Biochemist: The target is a bacterial DNA methyltransferase, or perhaps one domain of it: MDQEKTIGFSELVRSAVKRIPRGRVATYGQIAKLAGNPRAARGVVWILHSSSGKHGLPWHRVINSRGVIALKPGTGLEEQVMRLVDEGVRVEPGGRVDLKKYQWAD

The starting minibinder, 92 residues long, is: QEKKKKKKFTKEDLKLKKAAQEKMEKIYERLYLKLVSEGLLDGDDPEVDRRILRELTSEFERLAREHAASPAVARFIRNKLSAFLSAFNNAQ

Backbone model:
């Protein structure tokens, strides 16, 4: 896939994140794949941190491939946990979510 | 002991927070374009990562120091940096 369409990648990431259903989670790699670049999970991090507030994105529904919230305590872990729990997602100690149960079947 | 500062934003702090957020967004956009031009999105290069993250940290630290008179806003900026670094390092 031609990577010169980086503006298109950002819009595809935002679109994919908006589609994560309430009560489900997706991984950064899953979002990157949906946006056309399965190797660009770190690009998803950039986009979520640069534009989630501006676009009202459900950034809290994105976690890493081990089912763990990528934020450390004191850097947003607590807020992400609360948002997921509000949606009925069980979050285990250490910010762990059971991907088999909660991962979005895109 | 009773000189504990509140972490709530004043009206002025909310205006400064919004302006700082816009500046942080511009920093992210510029560095994202550098990542794209250097191929970072398609793979891992620790040297590129280290350079770009150092630049991001430097820019956010400078922005936070510019808001030293508003500790809540300076902390907001530092917290955004810390959240990004944690997510970037643990997103795989």
């Amino acid at each position: 896939m031609d990577q010169e369409k980086t503006i298109g990648f950002s819009e595809l990431v935002r679109s994919a994140v908006k589609r994560i259903p309430r009560g489900r989670v997706a991984t950064y790699g899953q979002i990157a794949k949906l946006a056309g670049n399965p190797r660009a999970a770190r690009g998803v991090v950039w986009i979520l941190h640069s534009s989630s507030g501006k676009h009202g994105l459900p950034w809290h529904r994105v976690i890493n491939s081990r089912g763990v919230i990528a934020l450390k305590p004191g850097t947003g872990l607590e807020e992400q946990v609360m948002r997921l729990v509000d949606e009925g997602v069980r979050v285990e100690p250490g910010g762990r979510v059971d991907l088999k149960k909660y991962q979005w079947a895109d | 002991q009773e000189k504990k500062k509140k972490k709530k934003f004043t009206k002025e702090d909310l205006k400064l927070k919004k302006a700082a957020q816009e500046k942080m967004e511009k920093i992210y956009e510029r560095l994202y374009l550098k990542l794209v031009s250097e191929g970072l999105l398609d793979g891992d290069d620790p040297e590129v990562d280290r350079r770009i993250l150092r630049e991001l940290t430097s820019e956010f630290e400078r922005l936070a120091r510019e808001h030293a008179a508003s500790p809540a806003v300076a902390r907001f900026i530092r917290n955004k940096l810390s959240a990004f670094l944690s997510a970037f390092n643990n997103a795989q």

Where does it sit?

Structural biologist: Mainly on the target helix carrying R42, V45, W46 and H49, and on the loop around target A70. Structures and outcomes alike are computed, with nothing measured. Each mutant is compared with the reference, the best design so far.

Biochemist: What happens with Y32→F, G43→D and F84→W in the binder?

Structural biologist: Predicted affinity falls sharply. F32 lacks the hydroxyl that bonded to target S10, D43 loses the glycine's backbone hydrogen bond to target R42, and W84 no longer touches target V45. Any could be responsible.

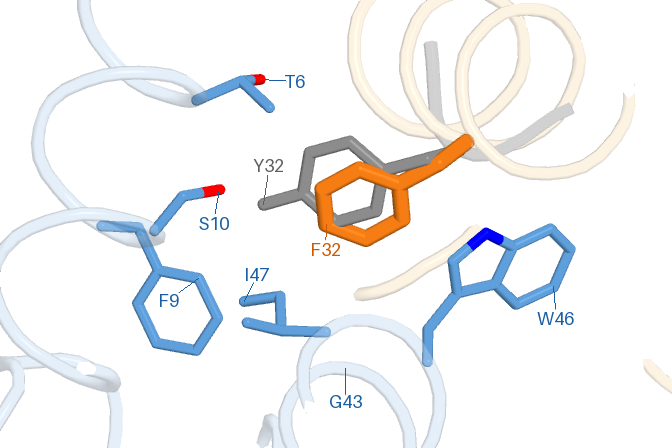
Y32→F beside target S10, W46 and I47, with the old side chain gray, the new one orange and the target's residues blue. Dashes in these pictures mark polar contacts in a single prediction; the text goes by what most predictions agree on, which may be fewer bonds.

Biochemist: And E25→M, G43→A and F84→V?

Structural biologist: This mutant is expected to be a much weaker binder. M25 settles against target S50 and A43 keeps the backbone bond, but V84 lets go of target V45 and W46. Valine is probably too short.

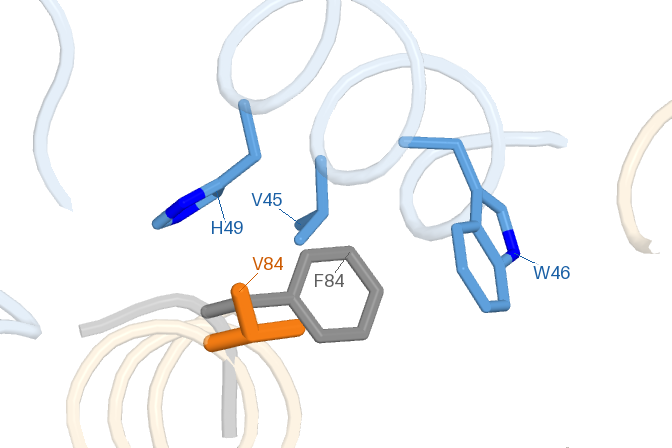
F84→V with target V45, W46 and H49.

Biochemist: L41→E with L56→W?

Structural biologist: It comes out far behind in the prediction. W56 meets target W46, but the loop loses leucine's packing on target F9 and A40, plus its backbone bond to target R42. A charge likely suits that nonpolar patch poorly.

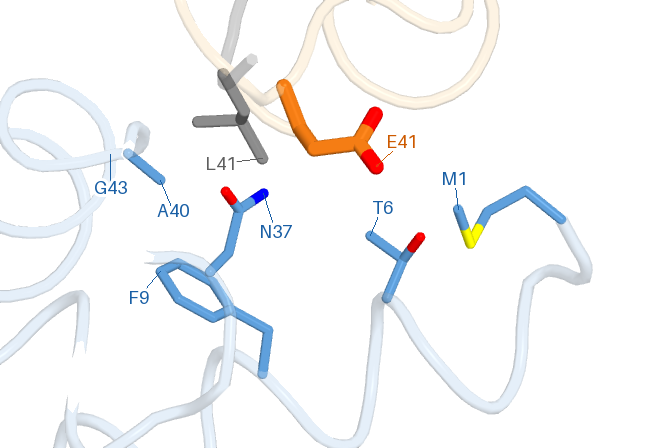
L41→E near target F9, N37 and A40.

Biochemist: How about S86→A and A91→S?

Structural biologist: Predicted affinity hardly moves. A86 trades hydrogen bonds to the backbone of target A70 and K72 for contact with target L71, while binder N90 picks up an A70 bond, perhaps compensating. S91 stays against target Y28.

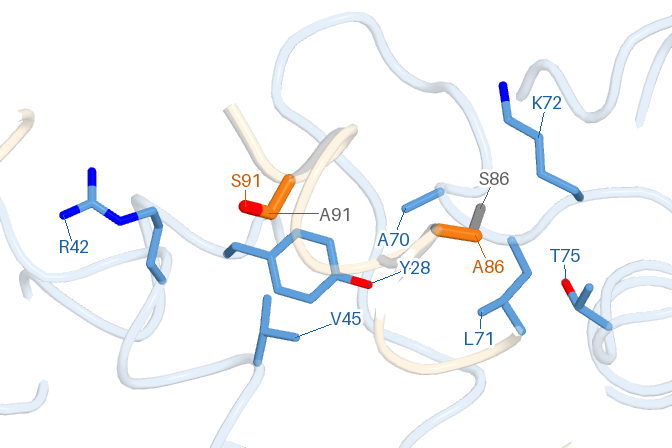
S86→A and A91→S among target Y28, A70, L71 and K72.

Biochemist: E29→D and F84→K?

Structural biologist: The pair is expected to reduce affinity. The shorter D29 loses the salt bridge to target K54. K84 bonds to the backbone of target H49 but gives up the ring's packing on target V45, W46 and H49.

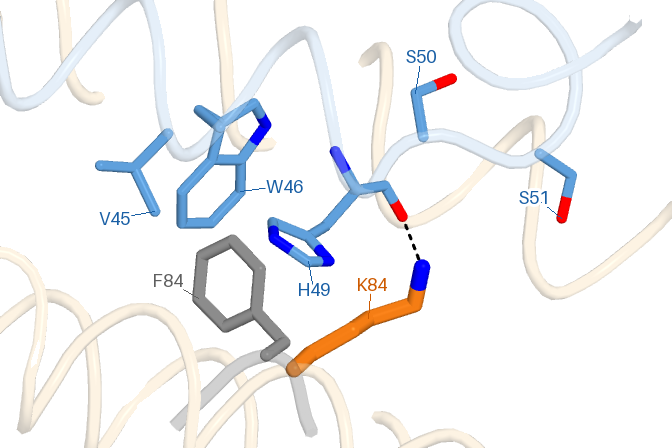
F84→K beside target V45, W46 and H49.

Biochemist: What about Y28→F, S86→T and A87→D?

Structural biologist: Predicted affinity rises, and this becomes the reference. Where alanine only grazed the surface, D87 hydrogen-bonds to target Y28 and H49, both able to donate to a carboxylate. Binder F28 keeps its packing and adds a backbone bond to target W46, while T86 swaps serine's bonds for packing on target A70. Aspartate is a plausible contributor, but isn't isolated.

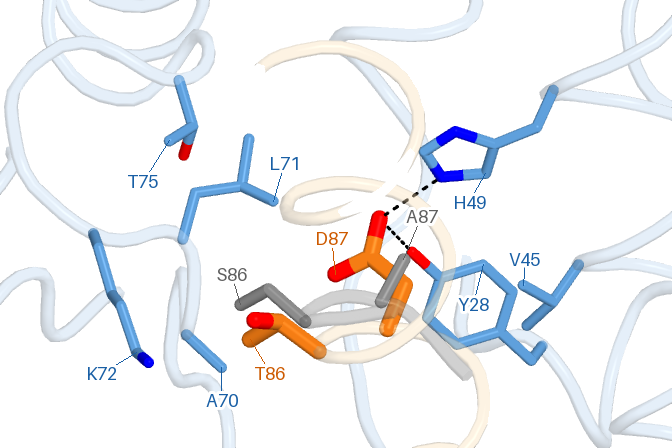
A87→D and S86→T with target Y28, H49 and A70.

Biochemist: From there, Y32→E and F88→L?

Structural biologist: They come out about level in the prediction. E32 still lies against target W46 and I47 and bonds to target S10 and S50. L88 leaves target W46 but gains a backbone bond to target R42. Gains and losses may cancel.

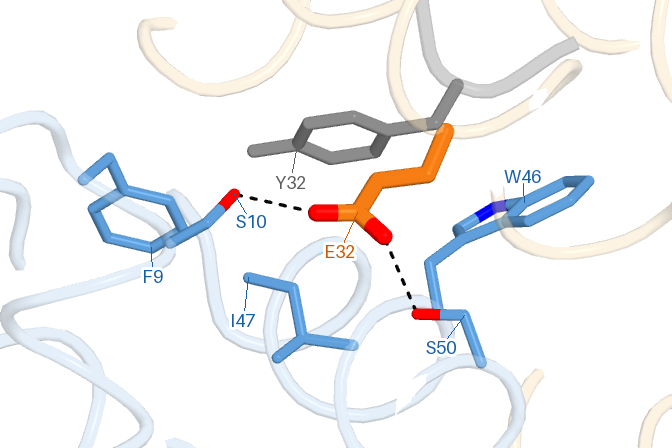
Y32→E with target S10, W46, I47 and S50.

Biochemist: E25→K, F84→I and F88→E?

Structural biologist: Predicted affinity drops steeply. The binder can't be placed reliably, so its new contacts are unknown. Removing both rings that covered target V45 and W46 is a possible cause.

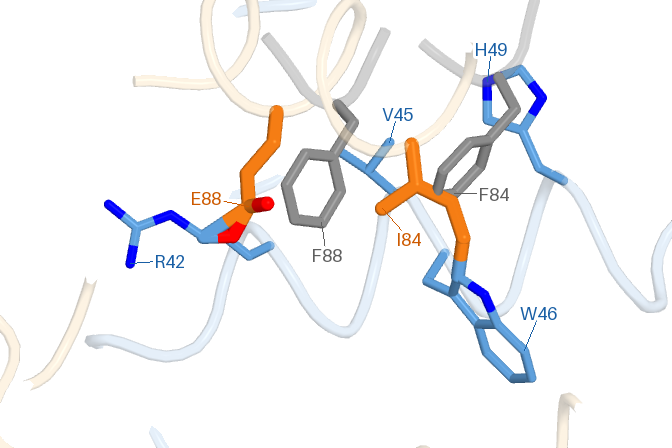
F88→E and F84→I with target R42, V45, W46 and H49.

Biochemist: D42→H and D87→W?

Structural biologist: That is expected to be a weaker binder. H42 exchanges a hydrogen bond to target N37 for contact with target F9. W87 touches more of the target, including L48 and L71, yet loses the bond to target H49, so polar pairing may matter more than bulk here.

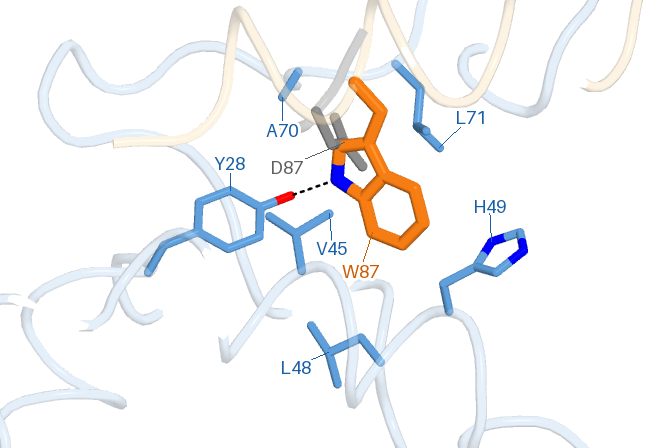
D87→W among target Y28, L48, H49 and L71.

Biochemist: And Y32→F, D42→N and F84→G?

Structural biologist: The mutant falls behind in the prediction. F32 spreads onto target T6 and F9, and N42 keeps the bond to target N37. But glycine leaves the packing at 84 vacant, and binder D87 loses its bond to target Y28, which could outweigh the gains.

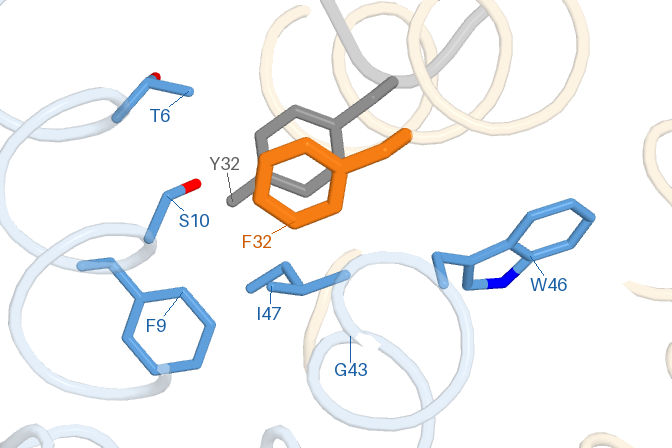
Y32→F near target T6, F9, W46 and I47.

Biochemist: L31→G with F88→Y?

Structural biologist: These are expected to enhance affinity, and the mutant becomes the reference. The contacts don't explain why. Y88 covers target R42, V45 and W46 as phenylalanine did, and G31 largely withdraws from target W46. Binder E25 gains contact with target S50, but other contacts disappear.

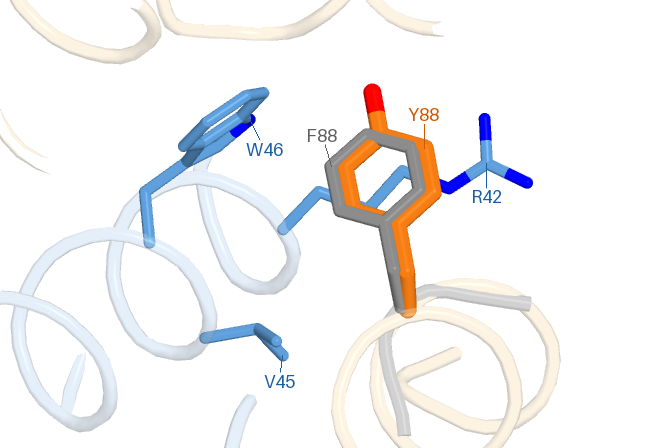
F88→Y against target R42, V45 and W46.

Biochemist: D42→L and A83→F?

Structural biologist: Predicted affinity is far lower. L42 adds contact with target A40. F83 reaches target H49, W59 and L77, whereas alanine rested on target T75. Binder T86 and Q92 lose their hold on target L71 and S65, so the ring may displace the binder's end.

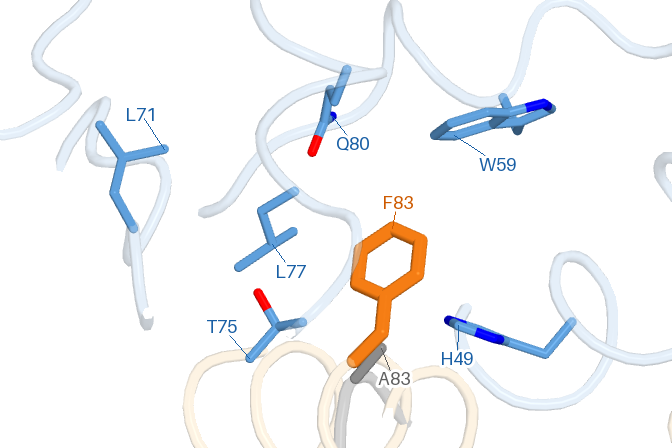
A83→F with target H49, W59, T75 and L77.

Biochemist: K3→T and L41→F?

Structural biologist: A weaker binder is expected. Position 3 makes no lasting contact either way. F41 keeps target F9 and gains target K5 and N37, but leaves target A40. Leucine's shape may simply fit better.

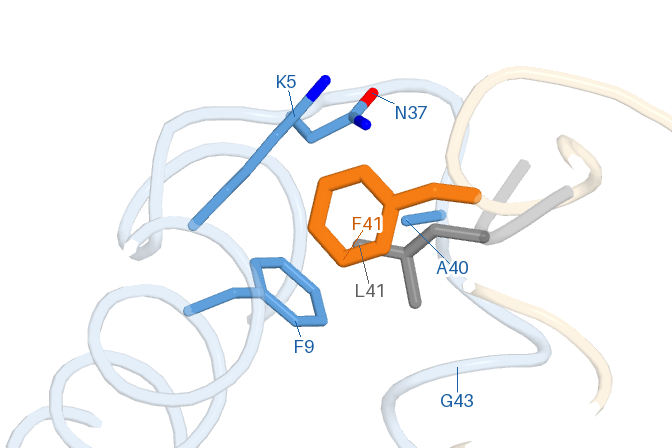
L41→F near target K5, F9, N37 and A40.

Biochemist: What of F28→W, Y32→R and D87→S?

Structural biologist: They are expected to reduce affinity greatly. W28 keeps the same partners, and R32 trades packing on target F9 for a bond to target S10. S87 loses both bonds to target Y28 and H49, probably being too short, and binder N90 releases target R66.

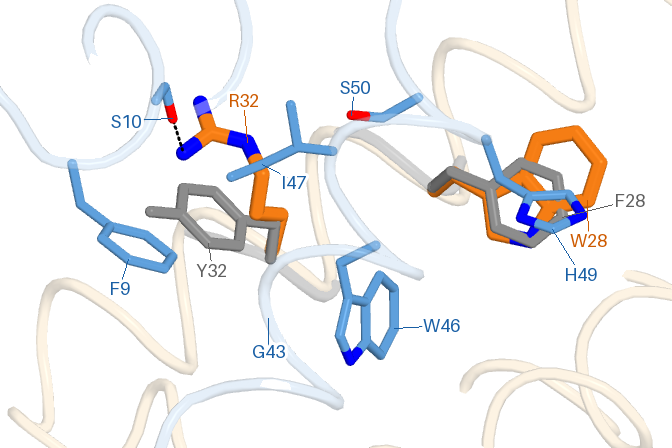
Y32→R and F28→W with target F9, S10, W46 and H49.

Biochemist: K4→L and K80→R?

Structural biologist: Predicted affinity is essentially unchanged. Position 4 stays clear of the target. R80 bonds to the backbone of target H49, which lysine didn't, without evident benefit.

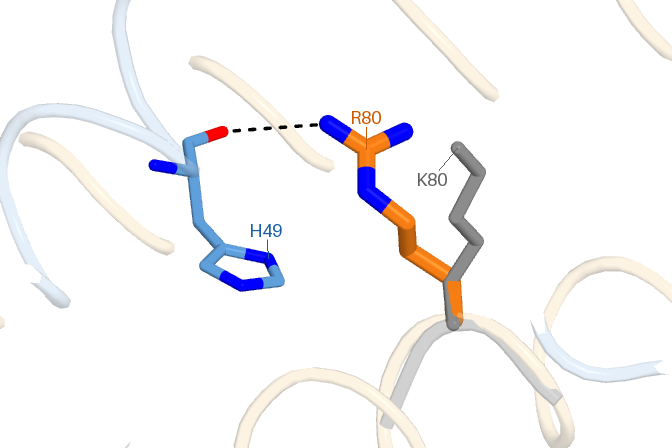
K80→R beside target H49.

Biochemist: K5→E, K6→D and D49→E?

Structural biologist: The prediction is roughly a tie, so the reference stays. Binder positions 5 and 6 remain off the interface. The longer E49 forms a salt bridge with target R42, where aspartate only brushed it; exposure to water may limit its worth.

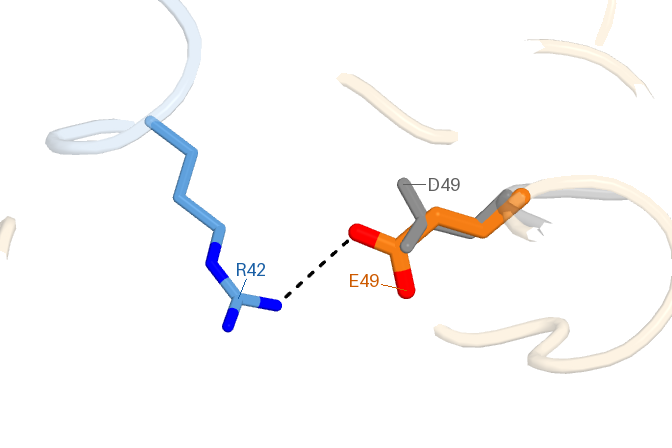
D49→E beside target R42.

Biochemist: So which design is best overall?

Structural biologist: The one carrying Y28→F, L31→G, S86→T, A87→D and F88→Y, far ahead of the start in the prediction and with a confidently modelled interface: QEKKKKKKFTKEDLKLKKAAQEKMEKIFERGYLKLVSEGLLDGDDPEVDRRILRELTSEFERLAREHAASPAVARFIRNKLSAFLTDYNNAQ

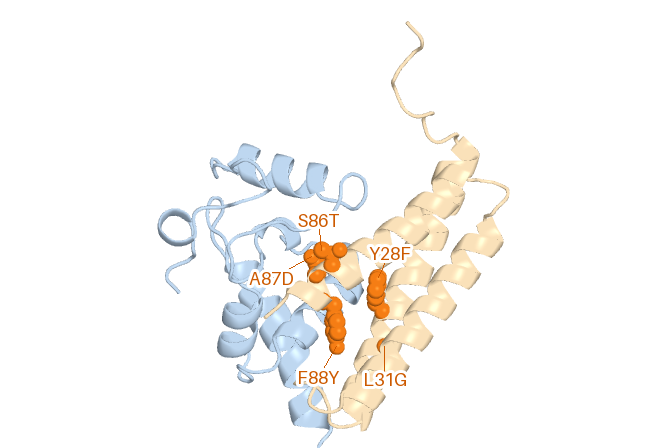
The whole final complex, target pale blue and binder pale orange, with side chains that differ from the start as orange spheres.

Biochemist: What does this target want from a binder?

Structural biologist: The predictions favor nonpolar cover around target V45, W46 and H49, supplied by binder F28, Y32, F84 and Y88. Every mutant replacing F84 falls behind, while 32 and 88 tolerate glutamate and leucine as a pair. They also favor aspartate at binder 87, bonding to target Y28 and H49, and leucine at binder 41, against target F9 and A40. They lean against a ring at 83, charge or extra bulk at 41, and tryptophan or serine at 87. Since mutations always come in groups, each preference is an inference.